# Recognizing a helical surface: a nanobody against an Aquificota HEPN domain protein

The target is a HEPN domain-containing protein from Aquificota, and the binder is a nanobody numbered sequentially along its chain.

Target sequence: MSKGFLKTAEQLYELGKKSRGEKSEFAFRSAISRAYYGVLWYIRDFYKLRESEDLHKIVLKQIDKKHGLLVKKLFLELKYARVDADYKKKNLKDIKLIDKNTAGYYIKLANALIKYIERGL

Starting binder sequence: QVQLQESGGGLVQAGGSLRLSCAASGSSFDIAIMGWYRQAPGKEREFVATISVNGRTNYADSVKGRFTISRDNAKNTVYLQMNSLKPEDTAVYYCAVLAFSSSDSDELELYWGQGTQVTVSS

Predicted structure:
């Protein structure tokens, strides 16, 4: 299921690059959201964590227990980027633009996090 | 790759202040996290403070309220303002940068500075 989310994130990223205006920004926002959920489900599967209504909290606790500060910080960065992408109702004057470079960065971060989890870092 | 240049260390009396700087340069790319670690003689290197690309900061409990991390994105430079210094803060302070090795890579690498000595006399 994490591979499905990560693949969708990449497809939305490509859509964002081929789109303009608000449609491009929404595609990039959606790409970040799918990349986060890709990581979330990956960590759940990797540690065989029990599904629950608060999977975000359970995964964060597992990272805090099993990994170093930098991995935790990177996960939180991606989590907060997802919150911004999903929930920040910005007016037309939203100065926090979510463009190609921002979405591309968080997709790379998602892939790097998965590698860090696999390596036990 | 990324090359780190630290400055601002020295000798200071307890209660004093110092400001550390670390400039990152090179052909390397996308810096994810910049931060400071320290190592006292005979001890393991320990976390002091980090700042992410979007400005989110984290501090070790021992320095909260006394130390402030900041960054200048135009100069790829991170700062550590250290106030109310204690003899226990005596250590070599290391700049650390976690960055993607190139714009096309999803591999993060951790780069370390050579360290700058901070000595707080009682």
């Amino acid at each position: 299921m994490s591979k499905g989310f990560l693949k969708t994130a990449e497809q939305l990223y490509e859509l964002g690059k081929k789109s303009r205006g608000e449609k491009s920004e929404f595609a990039f926002r959606s790409a970040i959201s799918r990349a986060y959920y890709g990581v979330l489900w990956y960590i759940r599967d990797f540690y065989k964590l029990r599904e629950s209504e608060d999977l975000h909290k359970i995964v964060l606790k597992q990272i805090d227990k099993k990994h170093g500060l930098l991995v935790k910080k990177l996960f939180l960065e991606l989590k907060y980027a997802r919150v911004d992408a999903d929930y920040k109702k910005k007016n037309l004057k939203d100065i926090k633009l979510i463009d190609k470079n921002t979405a591309g960065y968080y997709i790379k971060l998602a892939n790097a996090l998965i590698k860090y989890i696999e390596r036990g870092l | 790759q990324v090359q780190l240049q630290e400055s601002g260390g020295g000798l200071v009396q307890a209660g004093g202040s110092l400001r550390l700087s670390c400039a990152a340069s090179g052909s390397s790319f996308d810096i994810a996290i910049m931060g400071w670690y320290r190592q006292a003689p005979g001890k393991e290197r320990e976390f002091v403070a980090t700042i992410s690309v979007n400005g989110r900061t984290n501090y070790a409990d021992s320095v909260k309220g006394r130390f402030t991390i900041s960054r200048d994105n135009a100069k790829n430079t991170v700062y550590l303002q250290m106030n109310s210094l204690k003899p226990e803060d005596t250590a070599v302070y290391y700049c650390a940068v976690l960055a993607f090795s190139s714009s096309d890579s999803d591999e993060l690498e951790l780069y370390w500075g050579q360290g700058t000595q901070v000595t707080v006399s009682s």

Every structure and every binding outcome described here was computed, and none was measured.

## Trial 1: D to E at position 106 and L to F at position 108

Both substitutions fell in CDR3. In the template, D106 packed against the target's N111 and formed a salt bridge with its K115. L108 lay against L74, A112 and Y116, and its backbone hydrogen-bonded to Y116.

Predicted affinity fell sharply, and the template was kept. The model could no longer place the binder with confidence, so there were no new contacts to read. E106 kept the negative charge, so the bulkier ring of F108 may have been the harder change to fit, though the pair was not separated.

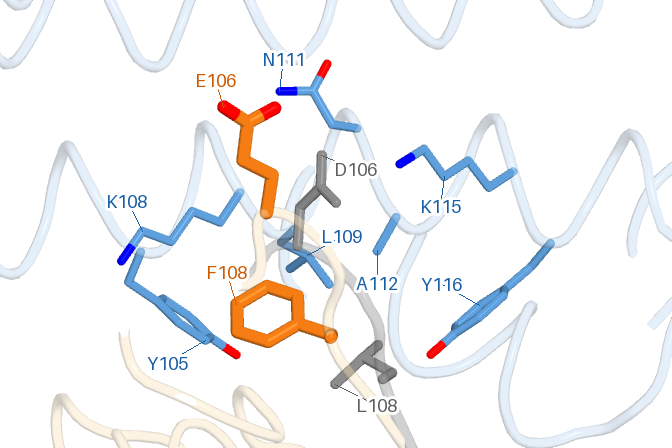
Close-up of L108F and D106E near the target's K115, Y116 and A112, with the old side chains in gray, the new ones in orange and the target's residues in blue. Dashes in these pictures mark polar contacts in a single prediction; some don't hold up in repeat predictions, and the text doesn't count them.

## Trial 2: D to R at position 30, S to T at position 52 and D to L at position 106

D30, in CDR1, formed a salt bridge with the target's K108. S52, in CDR2, hydrogen-bonded to E77 and packed against it. D106 still paired with K115 and touched N111.

The combination was predicted to be advantageous, and all three substitutions were carried into the new template. R30 now formed a salt bridge with the target's D99 and lay against Y105, while T52 kept both contacts with E77. L106 packed against K108, N111, A112 and K115, and its backbone hydrogen-bonded to Y116. The broader nonpolar contact of L106 may have helped, but the three changes arrived together and cannot be ranked.

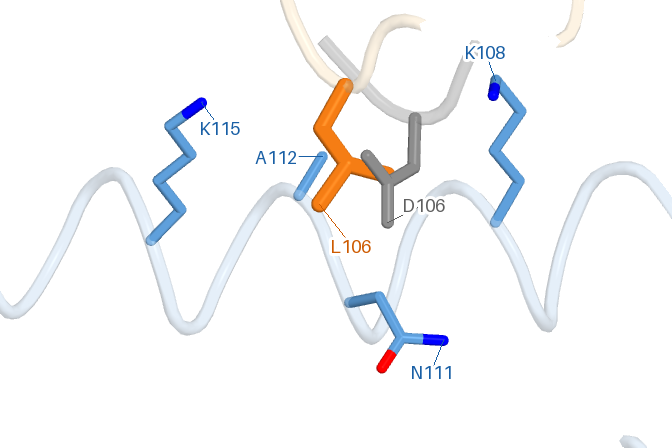
Close-up of D106L beside the target's K108, N111, A112 and K115.

## Trial 3: A to D at position 32 and N to K at position 54

A32, in CDR1, packed against the target's Y105. N54, in CDR2, hydrogen-bonded to E77 through its backbone.

Computed binding went down steeply, and neither substitution was kept. No reliable placement of the binder emerged. A charged D32 may have suited its position against a tyrosine ring less well than the small, nonpolar alanine. The contacts do not explain why K54, close to the acidic E77, failed to compensate.

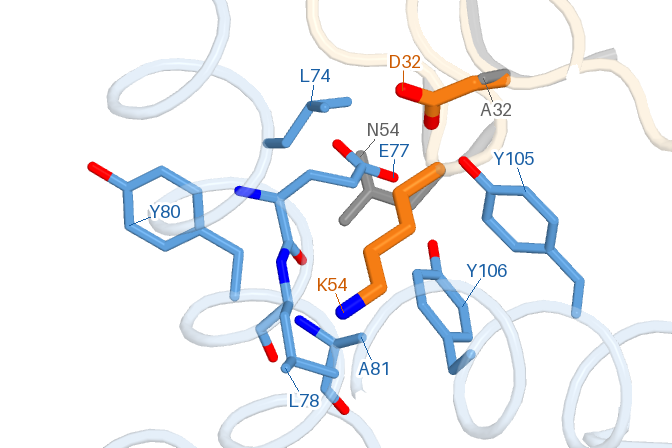
Close-up of N54K and A32D laid onto the earlier design's pose, near the target's E77, Y105 and Y106.

## Trial 4: S to D at position 102 and L to W at position 108

S102, in CDR3, made only slight contact with the target's K108. L108 rested on L74, with its backbone hydrogen-bonded to Y116.

The pair was predicted to be severely damaging, so the template stood. Once more the model settled on no dependable pose. Tryptophan is much larger than leucine and may have been too big for the space beside L74, although the part played by D102 remains unknown.

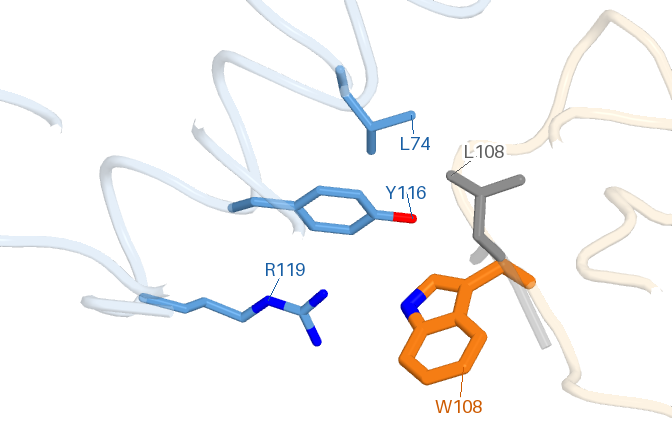
Close-up of L108W laid onto the earlier design's pose, near the target's L74, Y116 and R119.

## Trial 5: F to N at position 29 and L to R at position 108

F29, in CDR1, packed against the target's K108. L108 had the same contacts as in the previous trial, with L74 and Y116.

Predicted binding was greatly reduced, and both substitutions were dropped. The binder's position became uncertain. R108 would have put a positive charge where a nonpolar side chain had met L74, a plausible source of trouble, while N29 gave up a large hydrophobic ring at the same time.

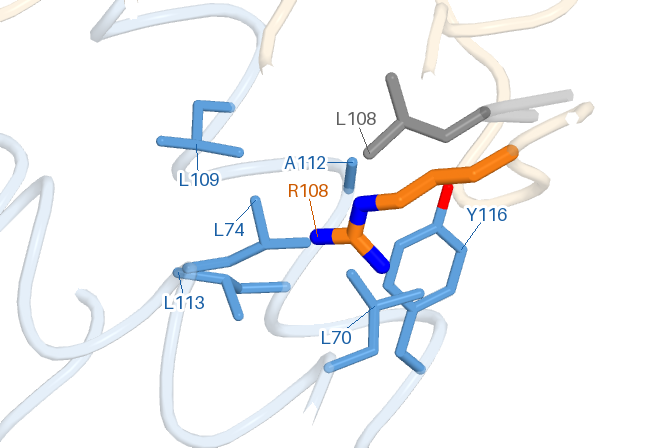
Close-up of L108R laid onto the earlier design's pose, near the target's L74, A112 and Y116.

## Trial 6: N to D at position 58 and F to I at position 100

N58, in CDR2, had no steady contact with the target in this template. F100, in CDR3, packed against Y105, K108 and A112.

Predicted affinity rose, and D58 and I100 both joined the template. D58 packed against the target's K73 and formed a salt bridge with it, as opposite charges would favor. I100 had no steady contact, and the whole pose shifted: I33 gained L70 and L74, A32 moved from Y105 to L74, and R30 lost its salt bridge with D99. The new charge pair is a likely contributor, but the shift and the second substitution prevent a firm assignment.

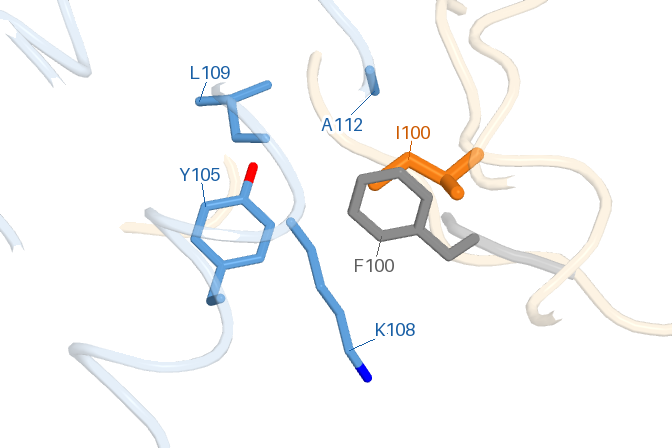
Close-up of F100I near the target's Y105, K108, L109 and A112.

## Trial 7: L to W at position 98, S to G at position 105 and L to S at position 108

All three positions lie in CDR3. L98 packed against the target's L70, V71, L74 and Y116. The backbone of S105 hydrogen-bonded to K115. L108 lay against L74, A112 and Y116, with a backbone hydrogen bond to R119.

Computed binding collapsed, and the template was unchanged. The model offered no trustworthy pose. S108 would have removed much of the nonpolar surface that leucine offered, which may have mattered, but W98 and G105 changed alongside it.

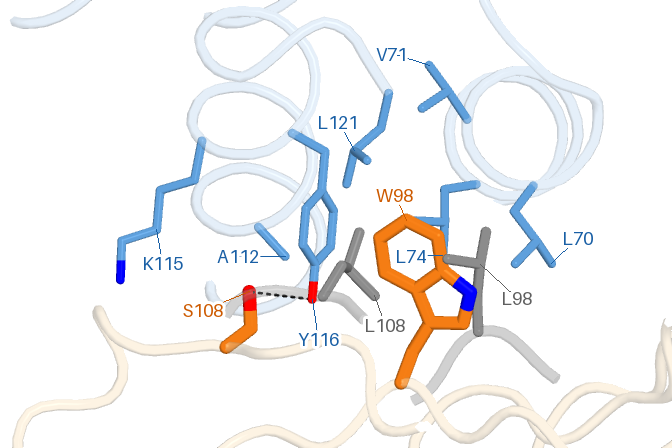
Close-up of L98W and L108S near the target's L70, V71, L74 and Y116.

## Trial 8: I to F at position 33 and N to K at position 54

I33, in CDR1, packed against the target's L70, K73 and L74. N54 hydrogen-bonded to E77 and Y106.

This pair was predicted to be strongly damaging and was not adopted. The placement was again unreliable. F33 is nonpolar like isoleucine but larger, so crowding is one possible cause. K54 had now appeared in two failed pairs, never alone.

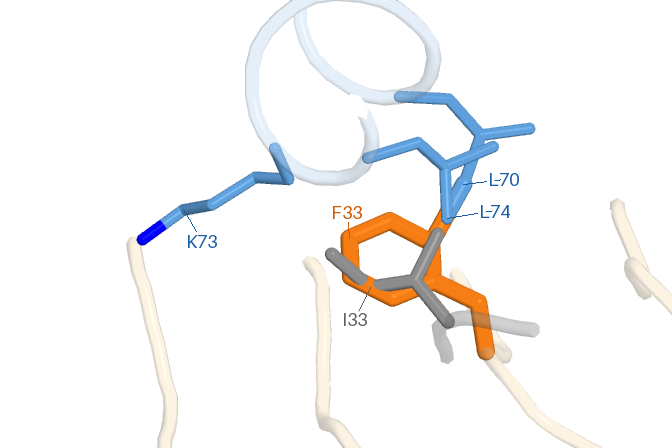
Close-up of I33F near the target's L70, K73 and L74.

## Trial 9: T to R at position 52, S to N at position 105 and L to I at position 106

T52 hydrogen-bonded to the target's E77 and packed against it. The backbone of S105 hydrogen-bonded to K115, and L106 packed against K108.

Predicted affinity dropped a long way, leaving the template in place. No confident arrangement was found. R52 carries a charge opposite to that of E77, and I106 is close to leucine in size and polarity, so the contacts do not explain the loss.

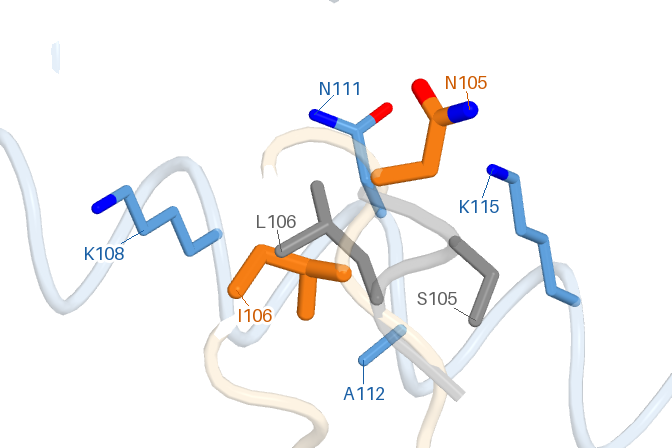
Close-up of L106I and S105N near the target's K108, N111, A112 and K115.

## Trial 10: T to Q at position 52, L to Y at position 98 and S to G at position 105

T52 and S105 held the same contacts as before, with E77 and K115. L98 still packed against the target's L70, V71, L74 and Y116.

Predicted binding was heavily reduced, and none of the three was retained. The binder could not be positioned with confidence. Y98 would have brought a larger, partly polar side chain to a mostly nonpolar patch, a possible reason, though the other two changes are not excluded.

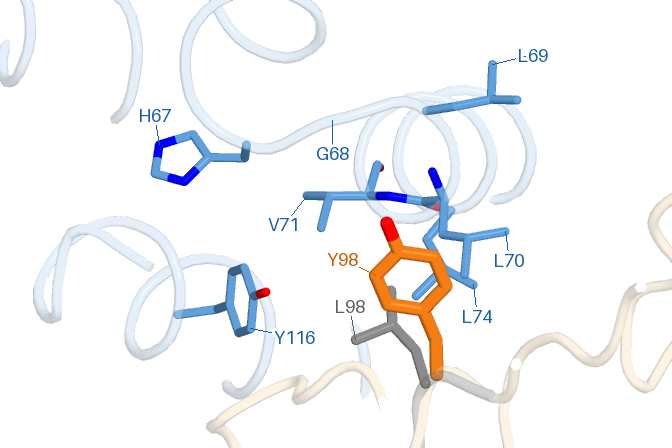
Close-up of L98Y laid onto the earlier design's pose, near the target's L70, V71, L74 and Y116.

## Trial 11: I to L at position 33 and N to F at position 54

I33 packed against the target's L70, K73 and L74, and N54 hydrogen-bonded to E77 and Y106.

Computed binding went up, and L33 and F54 entered the template. L33 kept K73 and L74 but not L70. F54 exchanged its predecessor's hydrogen bonds for packing against T102, Y105 and Y106, while L98 lost its contact with Y116. An aromatic ring is well suited to a surface bearing two tyrosines, so F54 probably helped, although L33 came with it.

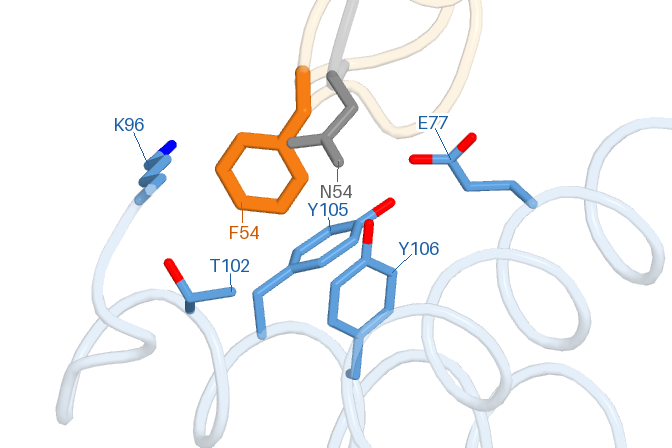
Close-up of N54F near the target's E77, T102, Y105 and Y106.

## Trial 12: A to Y at position 32, R to Y at position 56 and E to W at position 109

A32 packed against the target's L74. R56, in CDR2, formed a salt bridge with E77 and lay against Y80. E109, in CDR3, formed a salt bridge with R119.

The trio was predicted to be highly damaging, and the template remained. No dependable pose survived. Two of the substitutions removed charged partners of E77 and R119, which may account for part of the loss. The bulk of Y32 is another candidate.

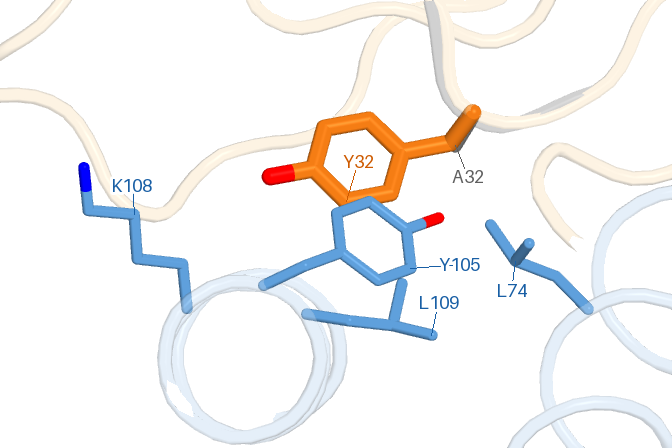
Close-up of A32Y laid onto the earlier design's pose, near the target's L74, Y105, K108 and L109.

## Trial 13: V to L at position 53, L to A at position 98 and D to E at position 104

V53, in CDR2, packed against the target's Y105. L98 lay against L70, V71 and L74, and D104 made slight contact with K115.

Predicted binding was essentially unchanged, and the template was not replaced. L53 still packed against Y105, E104 still only grazed K115, and A98 retained little more than a touch of L74. Elsewhere Y37 gained L69 and R56 gained a salt bridge with D84, while T50 lost K73. These gains may have offset the contact lost at position 98.

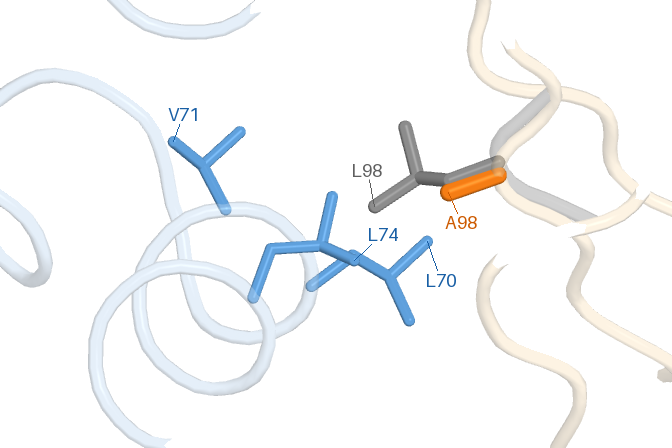
Close-up of L98A near the target's L70, V71 and L74.

## Trial 14: A to D at position 32 and L to I at position 110

A32 packed against the target's L74, and L110, in CDR3, made slight contact with L70.

Predicted affinity fell, though the pose held, and the template was kept. D32 hydrogen-bonded to Y105 and packed against it. I110 had slight contacts with L70, V71 and Y116, and R30 gained a hydrogen bond to the backbone of Y105. The added bonds did not bring a net gain, perhaps because a charged side chain had replaced a nonpolar one that met L74.

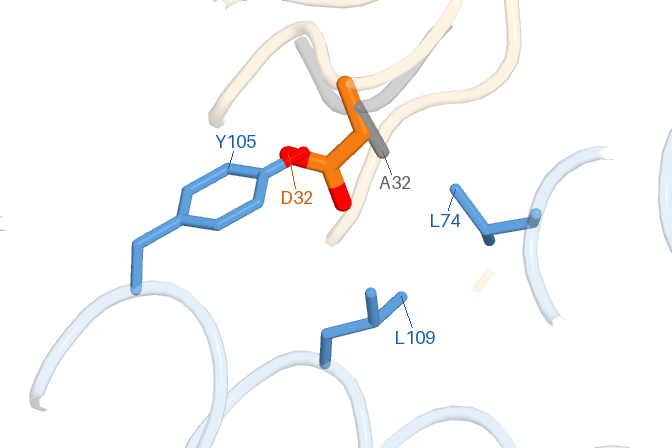
Close-up of A32D near the target's L74, Y105 and L109.

## Trial 15: V to L at position 53 and T to A at position 57

V53 packed against the target's Y105. T57, also in CDR2, had no steady contact with the target.

The pair was predicted to be tolerated, with no real change in binding, and the template stayed as it was. L53 kept the contact with Y105, and A57 remained without one. T52 lost its hydrogen bond to E77. Valine and leucine are both nonpolar, which may be why either could serve against the tyrosine.

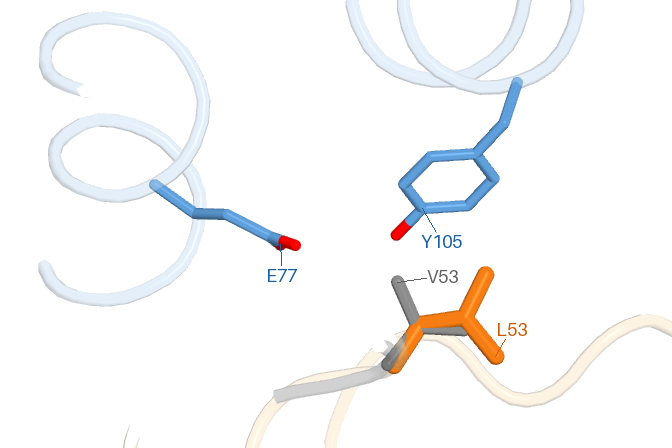
Close-up of V53L near the target's E77 and Y105.

## Trial 16: L to A at position 98 and E to I at position 107

L98 packed against the target's L70, V71 and L74, and E107, in CDR3, made slight contact with R119.

Computed binding neither rose nor fell appreciably, and neither substitution was adopted. A98 kept only a slight contact with L74, and I107 still just grazed R119. Y37 gained L69, while A96 and L110 gained L70. As in trial 13, nonpolar contacts formed nearby may have made up for the shorter side chain.

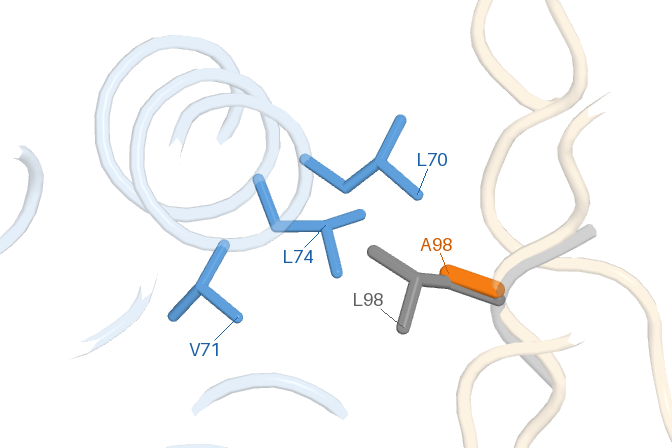
Close-up of L98A near the target's L70, V71 and L74.

## The final design

The best design was the template set in trial 11. It differs from the start by D30R, I33L, S52T, N54F, N58D, F100I and D106L. Its predicted affinity was far above that of the starting binder, and its modelled interface carried moderate confidence.

Final binder sequence: QVQLQESGGGLVQAGGSLRLSCAASGSSFRIALMGWYRQAPGKEREFVATITVFGRTDYADSVKGRFTISRDNAKNTVYLQMNSLKPEDTAVYYCAVLAISSSDSLELELYWGQGTQVTVSS

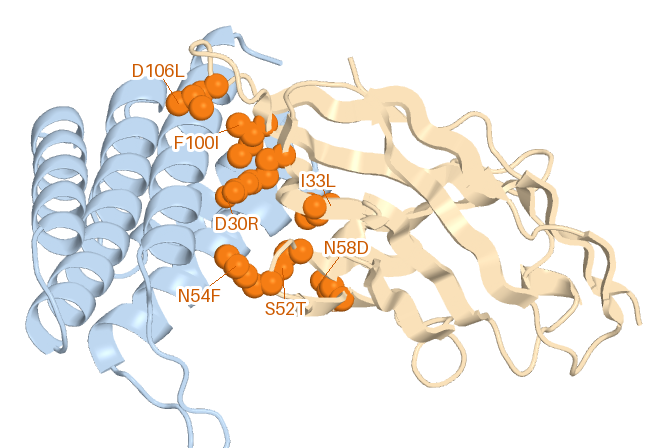
The whole final complex, with the target in pale blue, the binder in pale orange and the side chains that differ from the start shown as orange spheres.

## What this target wants from a binder

The predictions favor a binder that joins nonpolar packing to well-placed charges on a mainly helical surface. In the final model, L33, L98 and L108 met the nonpolar patch around L74. Position 33 accepted leucine in an improved pair, while phenylalanine appeared only in a failed one. At 108, leucine is the safest choice: phenylalanine, tryptophan, arginine and serine all appeared in failed combinations, though none was tested alone. Position 98 was more forgiving, since alanine was tolerated twice, but tryptophan and tyrosine occurred only in failures.

Near Y105 and Y106, an aromatic side chain at 54 is favored, and a medium-sized nonpolar one at 53 is enough. Lysine at 54 is best avoided on present evidence, although its partners may share the blame. Position 32 favors small, nonpolar alanine; aspartate came with losses twice and tyrosine once, always in company.

The charged residues of the target call for opposite partners: D58 for K73, R56 for E77 and E109 for R119. Charge alone is not a sufficient guide, however, because D106 gave way to leucine in an improved combination, and R52 failed in company despite facing E77. Threonine at 52 remains a sound choice, though its hydrogen bond to E77 could be lost without a predicted penalty.